Engineer: The starting design is a nanobody against a HEAT repeat domain-containing protein from Cyanophyceae.

Target: MAETKYYQQDIDWHQLIDQEKAMHATRQNFLNCQSRVDLIRKALQNPGERVTALQILNYLTLKERQSLFDELIKLASVGNSDIELVRSAILSFDKIWLLDNIENHTESLLENGTDEEYRRLLELYIQIDDGLTQRLVMKALQQSDIQIQEAGEDFENYLKTNQ

Starting binder: QVQLVESGGGLVQTGGSLRLSCAASGRTFSSYIKGWFRQAPGKEREFVSSIRPKNQLTFYANSVKGRFTISRDNAKNTVYLQMNSLKAEDTAVYYCAAFFFFGFSPTRPNAFAYWGQGTQVTVSS

This is the structural model for those sequences.
């Protein structure tokens, strides 16, 4: 009886191994599709598919990942259950490239946004670079919206405390 | 400017109790997660307990679960840590912290923006 249960658990383990192998083969077949970037872009917008889309980004070329950067930034600008995975995908880009490009991609979101966009993007920026973050803090402090000013104050204090 | 001030530390014998308080000044922190961390000499700061703002959901490190209770009084902008059945291992400086980041774990010290100066708790045999 104990040996029978152990044998069944070994079967379950090997079934898991087989399914992972099948999944890798299916992933490779998808990665051969010409429309893969467009399909991934659509999947990022769907909460049910987003985690899979974020995981498969690592298999794309650098140019393909860069073409999805705007979608990643939009997802990182508002609260959602996948935001840590989205942030990890953004942080996987080269730091110099991020510093050269990220402000251009966030500008319209901040112009049209609320304290939500400021806070979510500040939370991303503190993981990239202190100077980048300080620029967004200063921008937040200059807004007339008190909730945006409070975001600036909170993150200014974070920078002072965590230096 | 937001400030957090701890009080209620001191010297207590093993098995005793203490109640720590953390009063916040400046803005009301009712929408922030609040927590307690501690740092023993020569060790890294470690998570003790935290409490969420809306549903009052509480979290505890395994080493204190069942002995410590975190609570909050939003009207007084204060968070409390009731510490019972104290052990020598609980000797540390206890820090109050306020957490406002979305998507960060409330057990990670690098997610907290506001910290108190700390209050010493010493548990003697």
């Amino acid at each position: 009886m104990a040996e029978t249960k152990y044998y069944q658990q070994d079967i379950d383990w090997h079934q898991l191994i087989d399914q992972e192998k099948a999944m890798h083969a299916t992933r490779q077949n998808f990665l051969n599709c010409q429309s893969r970037v467009d399909l991934i872009r659509k999947a990022l917008q769907n909460p049910g598919e987003r985690v899979t889309a974020l995981q498969i980004l690592n298999y794309l070329t650098l140019k393909e990942r860069q073409s999805l950067f705007d979608e990643l930034i939009k997802l990182a600008s508002v609260g959602n259950s996948d935001i840590e995975l989205v942030r990890s995908a953004i942080l996987s880009f080269d730091k110099i490239w991020l510093l050269d490009n990220i402000e251009n991609h966030t500008e319209s979101l901040l112009e049209n946004g609320t304290d939500e966009e400021y806070r979510r993007l500040l939370e991303l920026y503190i993981q990239i670079d202190d100077g980048l973050t300080q620029r967004l803090v200063m921008k937040a402090l200059q807004q007339s919206d008190i909730q945006i000013q409070e975001a600036g104050e909170d993150f200014e204090n974070y920078l002072k405390t965590n230096q | 400017q937001v400030q957090l001030v701890e009080s209620g530390g001191g010297l207590v014998q093993t098995g005793g109790s203490l109640r720590l308080s953390c009063a916040a000044s400046g803005r009301t922190f009712s929408s922030y997660i609040k927590g307690w961390f501690r740092q023993a000499p020569g060790k890294e700061r470690e998570f003790v307990s935290s409490i969420r703002p809306k549903n009052q959901l509480t979290f505890y490190a395994n080493s204190v679960k069942g002995r410590f209770t975190i609570s909050r009084d939003n009207a007084k902008n204060t968070v409390y840590l009731q510490m019972n059945s104290l052990k020598a291992e609980d000797t540390a400086v206890y820090y109050c912290a306020a957490f406002f980041f979305f998507g960060f774990s409330p057990t990670r010290p690098n997610a907290f923006a506001y910290w108190g100066q700390g209050t010493q708790v010493t548990v003697s045999s």

With each chain numbered sequentially, how does the binder sit?

Analyst: Every structure and effect on binding here comes from prediction, not laboratory measurement. The binder lies across a mostly helical surface, chiefly using CDR3. Its F101 packs against the target's E123, I126, F155 and Y158, F102 reaches the target loop at G79 and N80, and F104 rests on E123, I126 and Q127. Binder residues F100, N110, A113, Y114 and the framework's W115 line the target stretch from D154 to T161. In CDR1, R27 forms salt bridges with the target's E150 and D154, close to the like-charged R119.

Engineer: That makes it the incumbent, our best design so far. Does A113S/Y114W affect binding?

Analyst: It seems to: predicted binding weakens. In the incumbent's CDR3, A113 packs on the target's Y158 and hydrogen-bonds to N157 through its backbone, while Y114 hydrogen-bonds to D154. The variant has no reliable pose. Losing the tyrosine hydroxyl may matter, but the two mutations can't be separated.

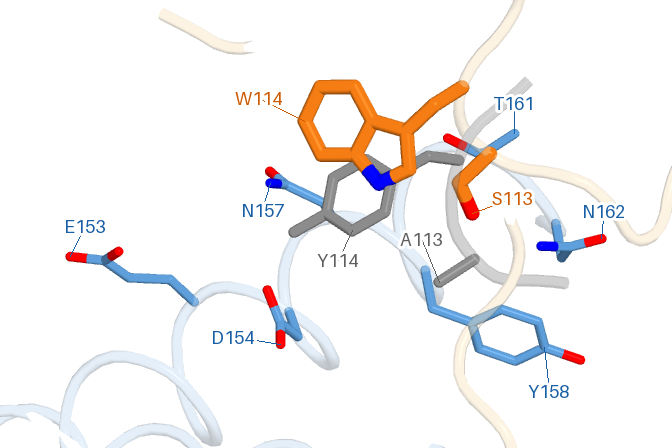
A113S/Y114W near the target's D154, N157 and Y158, with old side chains gray, new ones orange and target residues blue. Throughout, dashed lines are the polar contacts of just the one model drawn; some don't hold up in repeat predictions, and the text doesn't count them.

Engineer: Summarise the binding consequence of F102L.

Analyst: Reduced binding, as modelled. The binder's F102 packs against the target's G79, N80, I83 and R120, and its backbone hydrogen-bonds to R87 and E123. With leucine, the binder can't be placed confidently. A smaller, branched side chain may cover that surface less well than a flat ring.

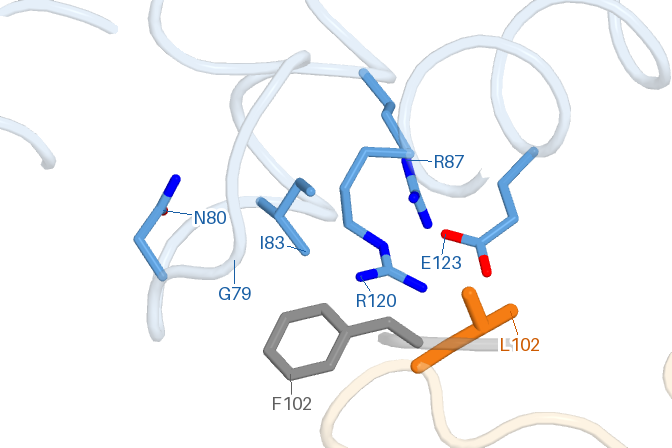
F102L laid onto the earlier pose, near the target's N80, I83 and R120.

Engineer: Is F112W/Y114I affinity-enhancing, affinity-reducing or neutral?

Analyst: Affinity-reducing, by prediction. F112 in CDR3 only grazes the target's Y158 and N162, whereas Y114 packs on D154 and N157. Isoleucine can't supply tyrosine's hydrogen bond, and tryptophan adds bulk. No dependable pose emerges, and either mutation could be responsible.

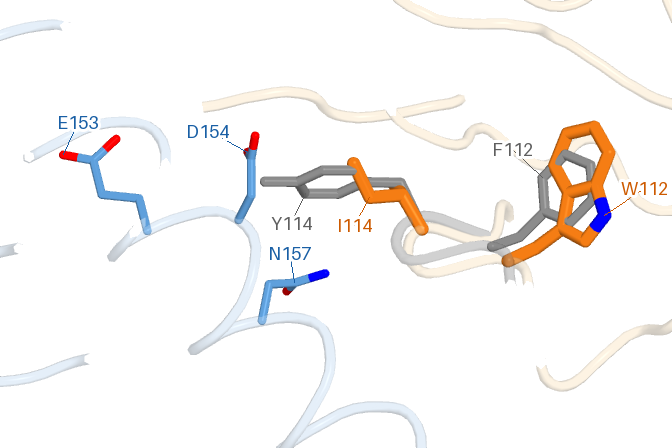
F112W/Y114I laid onto the earlier pose, near the target's E153, D154 and N157.

Engineer: Is the effect of Y114K positive, negative or null?

Analyst: The computed effect is negative. Lysine could in principle pair with the target's acidic D154, yet the binder's placement becomes uncertain. This mutation stands alone, so I infer that charge is no substitute for tyrosine's ring and well-placed hydroxyl.

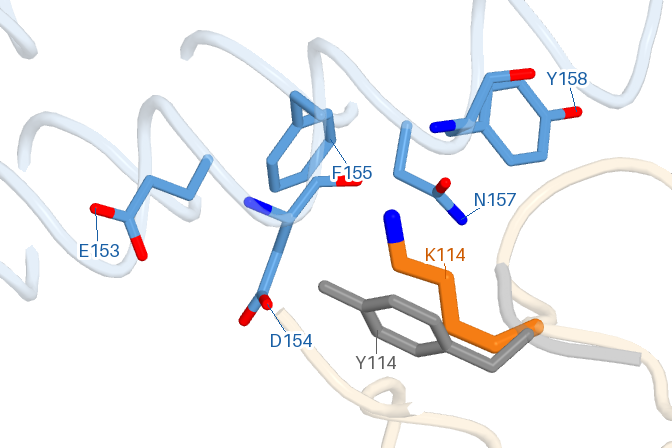
Y114K laid onto the earlier pose, near the target's E153, D154 and N157.

Engineer: Is binding preserved, improved or reduced following F104L?

Analyst: Reduced, in the prediction. The binder's F104 lies across the target's E123, I126 and Q127, and the leucine variant has no settled pose. The ring's reach along that helix may be what counts.

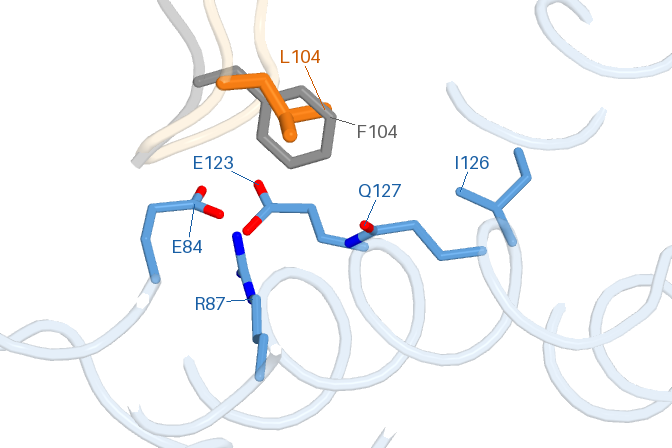
F104L near the target's E123, I126 and Q127.

Engineer: Would Y32F/G103M make a stronger or weaker candidate?

Analyst: Weaker, the prediction suggests. Y32 in CDR1 just brushes the target's R119 and D154, and G103 in CDR3 brushes I83, E84 and R87. The variant finds no convincing pose. Methionine might crowd the target or restrict the loop, though the lost hydroxyl at 32 could also contribute.

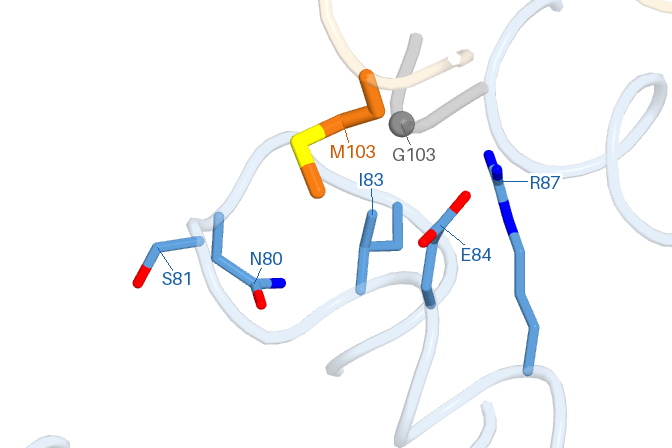
G103M laid onto the earlier pose, near the target's I83, E84 and R87.

Engineer: Tell me whether F101L affects binding.

Analyst: It seems to: predicted binding improves greatly, and this becomes the incumbent. Leucine keeps the packing on the target's E123, F155 and Y158 but gives up I126. Losing a contact doesn't explain a gain. Perhaps a smaller hydrophobic side chain fits between these helices with less strain.

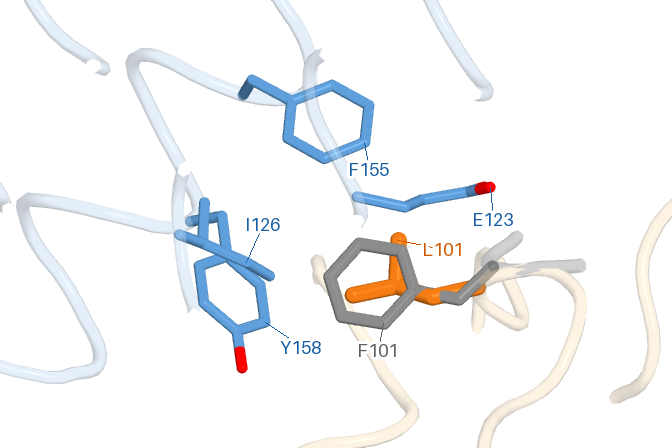
F101L among the target's E123, I126, F155 and Y158.

Engineer: With L101 in place, what does F102L/Y114G do?

Analyst: Modelled binding falls sharply, with no trustworthy pose. The binder loses the ring that packs on the target's G79, I83 and R120, along with the tyrosine that holds D154 and N157. Each position has already fared poorly when changed alone, so both may contribute.

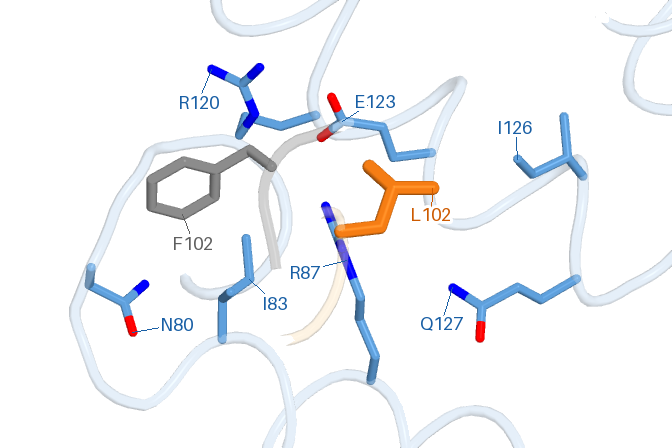
F102L laid onto the earlier pose, near the target's I83, R87 and R120.

Engineer: How would you classify F102Y?

Analyst: Affinity-enhancing, as predicted, and it becomes the incumbent. Tyrosine keeps the packing on the target's G79, I83 and R120 and the backbone bonds to R87 and E123. It adds a hydrogen bond to the backbone of N80, plausibly because loops leave backbone groups free for a hydroxyl. Elsewhere, the binder's Y32 now packs on D154, and its F112 backbone bonds to N162.

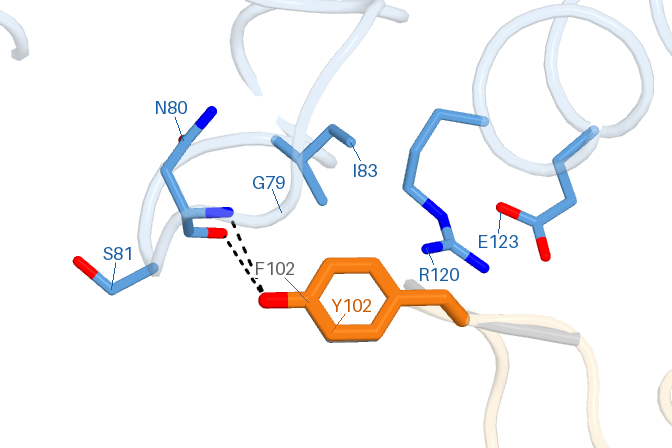
F102Y near the target's G79, N80, I83 and R120.

Engineer: Which way does S30N move affinity?

Analyst: The predicted effect is negative. Neither serine nor asparagine at this CDR1 position makes lasting contact with the target, so the contacts don't explain it.

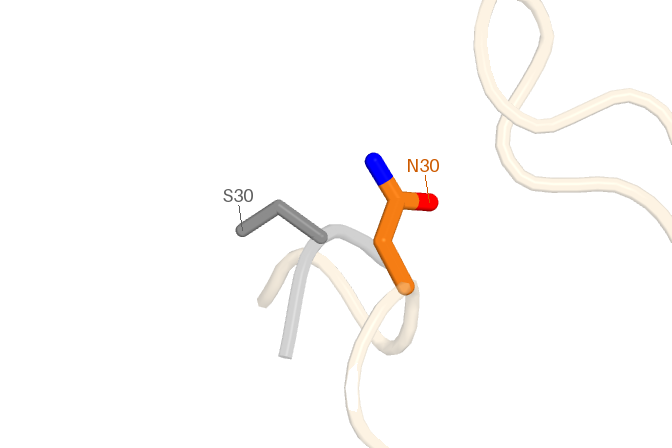
S30N, with no target residue close enough to be drawn.

Engineer: How does binding fare after F100V/A113I?

Analyst: It improves in the model, giving a new incumbent. The binder's F100 has by now no stable target contact, and valine makes none either. I113 packs on the target's D154 instead of Y158, keeping the backbone bond to N157 but not the one to T161. The binder's Y32 also loses its hold on D154, and F112 its bond to N162. Isoleucine's larger nonpolar surface may help, or valine may reshape CDR3, but neither is isolated.

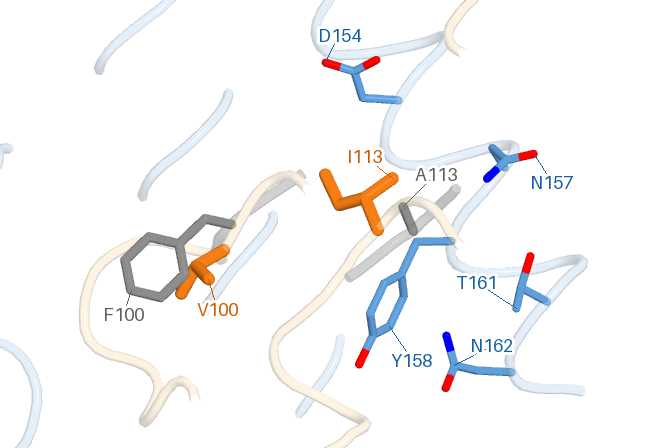
F100V/A113I near the target's D154, N157, Y158 and T161.

Engineer: Is S30N/F104L a stronger or weaker candidate than that?

Analyst: Weaker, going by the prediction. N30 again stays clear of the target, while L104 leaves E123, I126 and Q127 to pack on E84. Both mutations have been unfavorable alone, so I can't apportion the loss.

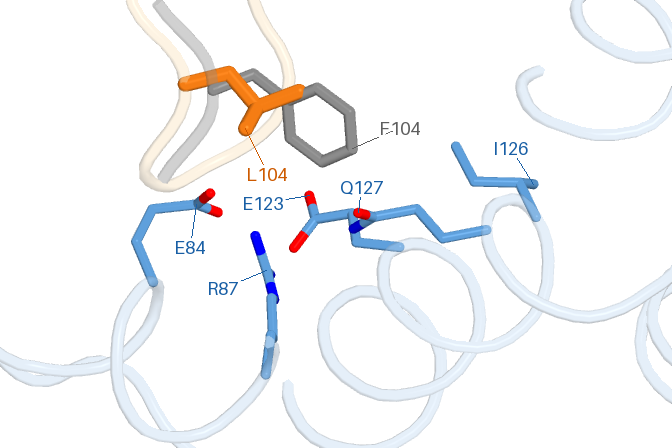
F104L near the target's E84, E123, I126 and Q127.

Engineer: Does L101F/A111Y change binding?

Analyst: It appears to: computed binding weakens greatly. F101 regains contact with the target's I126, position 111 in CDR3 has no consistent contact before or after, and the binder's I113 loses its backbone bond to N157. The result fits the earlier preference for leucine, but the tyrosine could contribute too.

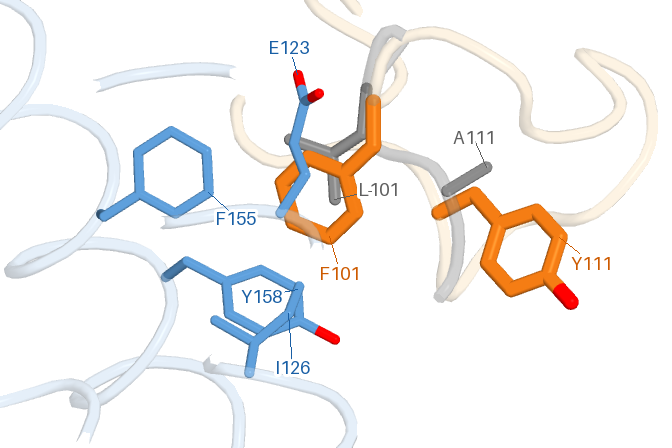
L101F/A111Y, shown with the target's E123, I126, F155 and Y158.

Engineer: Sum up the consequence of L101N.

Analyst: Predicted binding is greatly reduced, and no credible pose remains. The binder's L101 packs on the target's E123, F155 and Y158. Asparagine is similar in size but polar, and probably pays to shed water beside those aromatic rings. The site seems to need hydrophobicity as well as modest size.

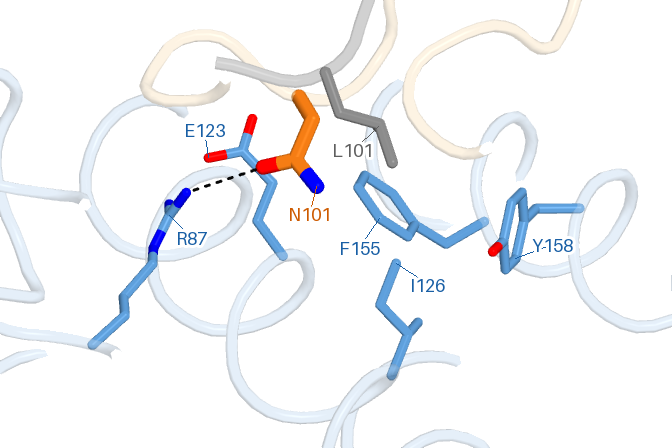
L101N near the target's E123, I126, F155 and Y158.

Engineer: Classify A111Y on its own.

Analyst: Strongly affinity-reducing, as modelled. Neither residue engages the target steadily, so contacts offer no explanation, though a bulky ring might disturb CDR3's shape. The large loss with L101F/A111Y therefore can't simply be assigned to phenylalanine.

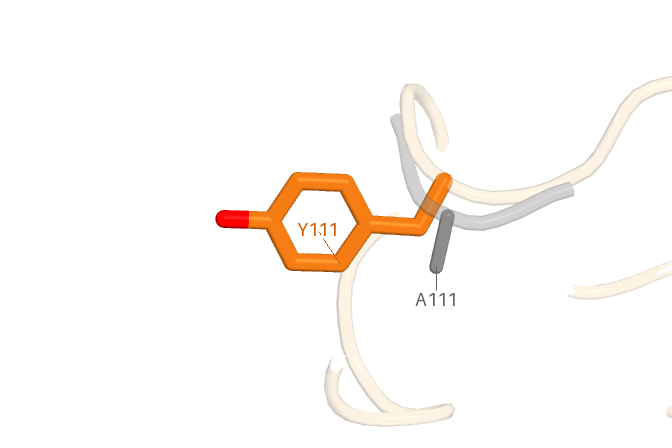
A111Y, with no target residue close enough to be drawn.

Engineer: Is Y102S positive, negative or null?

Analyst: Negative, by prediction. Serine retains the backbone bonds to the target's R87 and E123 and some packing on R120, but loses G79, I83 and the bond to N80. A hydroxyl apparently needs the ring to carry it as far as that loop.

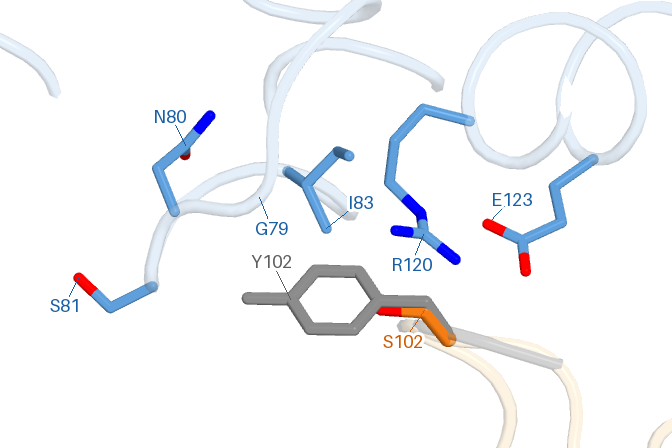
Y102S near the target's G79, N80, I83 and R120.

Engineer: Is binding preserved, improved or reduced by F104L alone on this incumbent?

Analyst: Reduced, as computed. Leucine gives up the target's E123, I126 and Q127 and only skims E84 and R87. The swap that suits the binder's position 101 doesn't suit 104, which seems to need the ring's breadth.

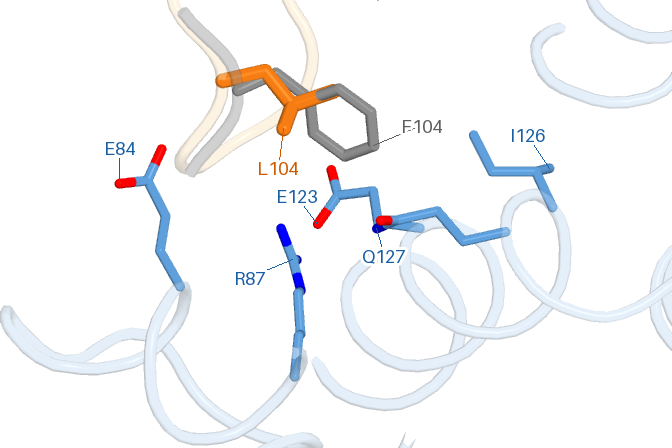
F104L near the target's E84, R87, E123, I126 and Q127.

Engineer: Would N110Y be stronger or weaker?

Analyst: Much weaker, the model suggests, with no secure pose. N110 in CDR3 hydrogen-bonds to the target's Y158 through its backbone. Tyrosine has the same backbone atoms, so I suspect its bulk, or the loss of asparagine's support for the loop, shifts them out of place.

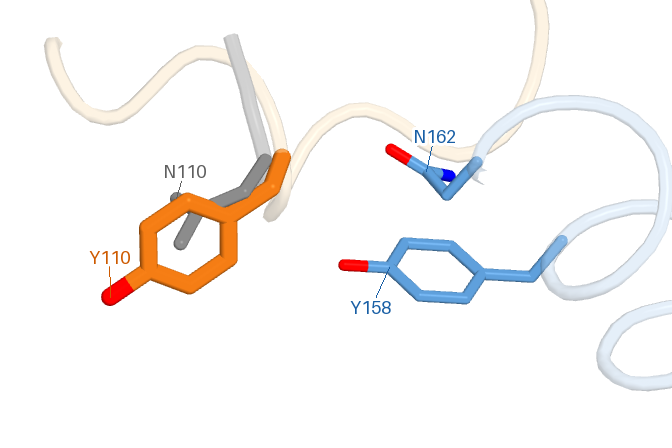
N110Y laid onto the earlier pose, near the target's Y158 and N162.

Engineer: Which design comes out best overall?

Analyst: The one carrying F100V/F101L/F102Y/A113I. It is predicted to bind far better than the start, with a confidently modelled interface.

Final binder: QVQLVESGGGLVQTGGSLRLSCAASGRTFSSYIKGWFRQAPGKEREFVSSIRPKNQLTFYANSVKGRFTISRDNAKNTVYLQMNSLKAEDTAVYYCAAFVLYGFSPTRPNAFIYWGQGTQVTVSS

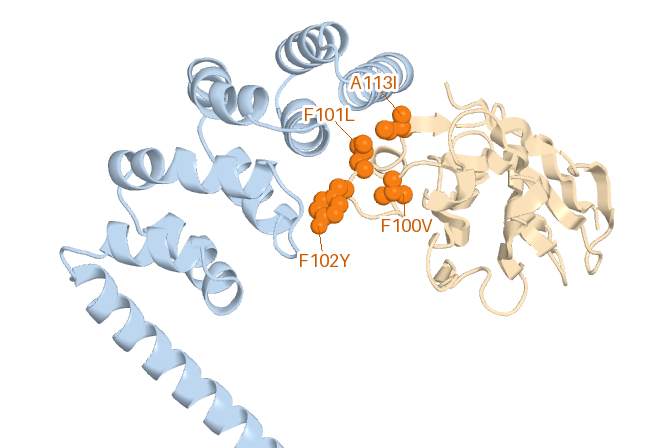
The final complex, with the target pale blue, the binder pale orange and side chains that differ from the start as orange spheres.

Engineer: What does this target want from a binder?

Analyst: The predictions favor a hydrophobic CDR3 core with well-matched side chains. Binder position 101 prefers leucine against the target's F155 and Y158. Position 102 prefers tyrosine, its ring on I83 and R120 and its hydroxyl reaching the N80 backbone. Position 104 prefers phenylalanine across E123, I126 and Q127.

Along the target's D154 to Y158 stretch, they favor keeping the binder's Y114 and N110, with I113 supported only in combination with V100. The binder's R27 retains its salt bridges to E150 and D154, though no variant probes it.

They disfavor a polar or aromatic residue at binder position 101, losing the rings at 102, 104 or 114, and tyrosine at 110 or 111. Even positions without steady target contact, such as 30 and 111, can lower predicted binding when changed.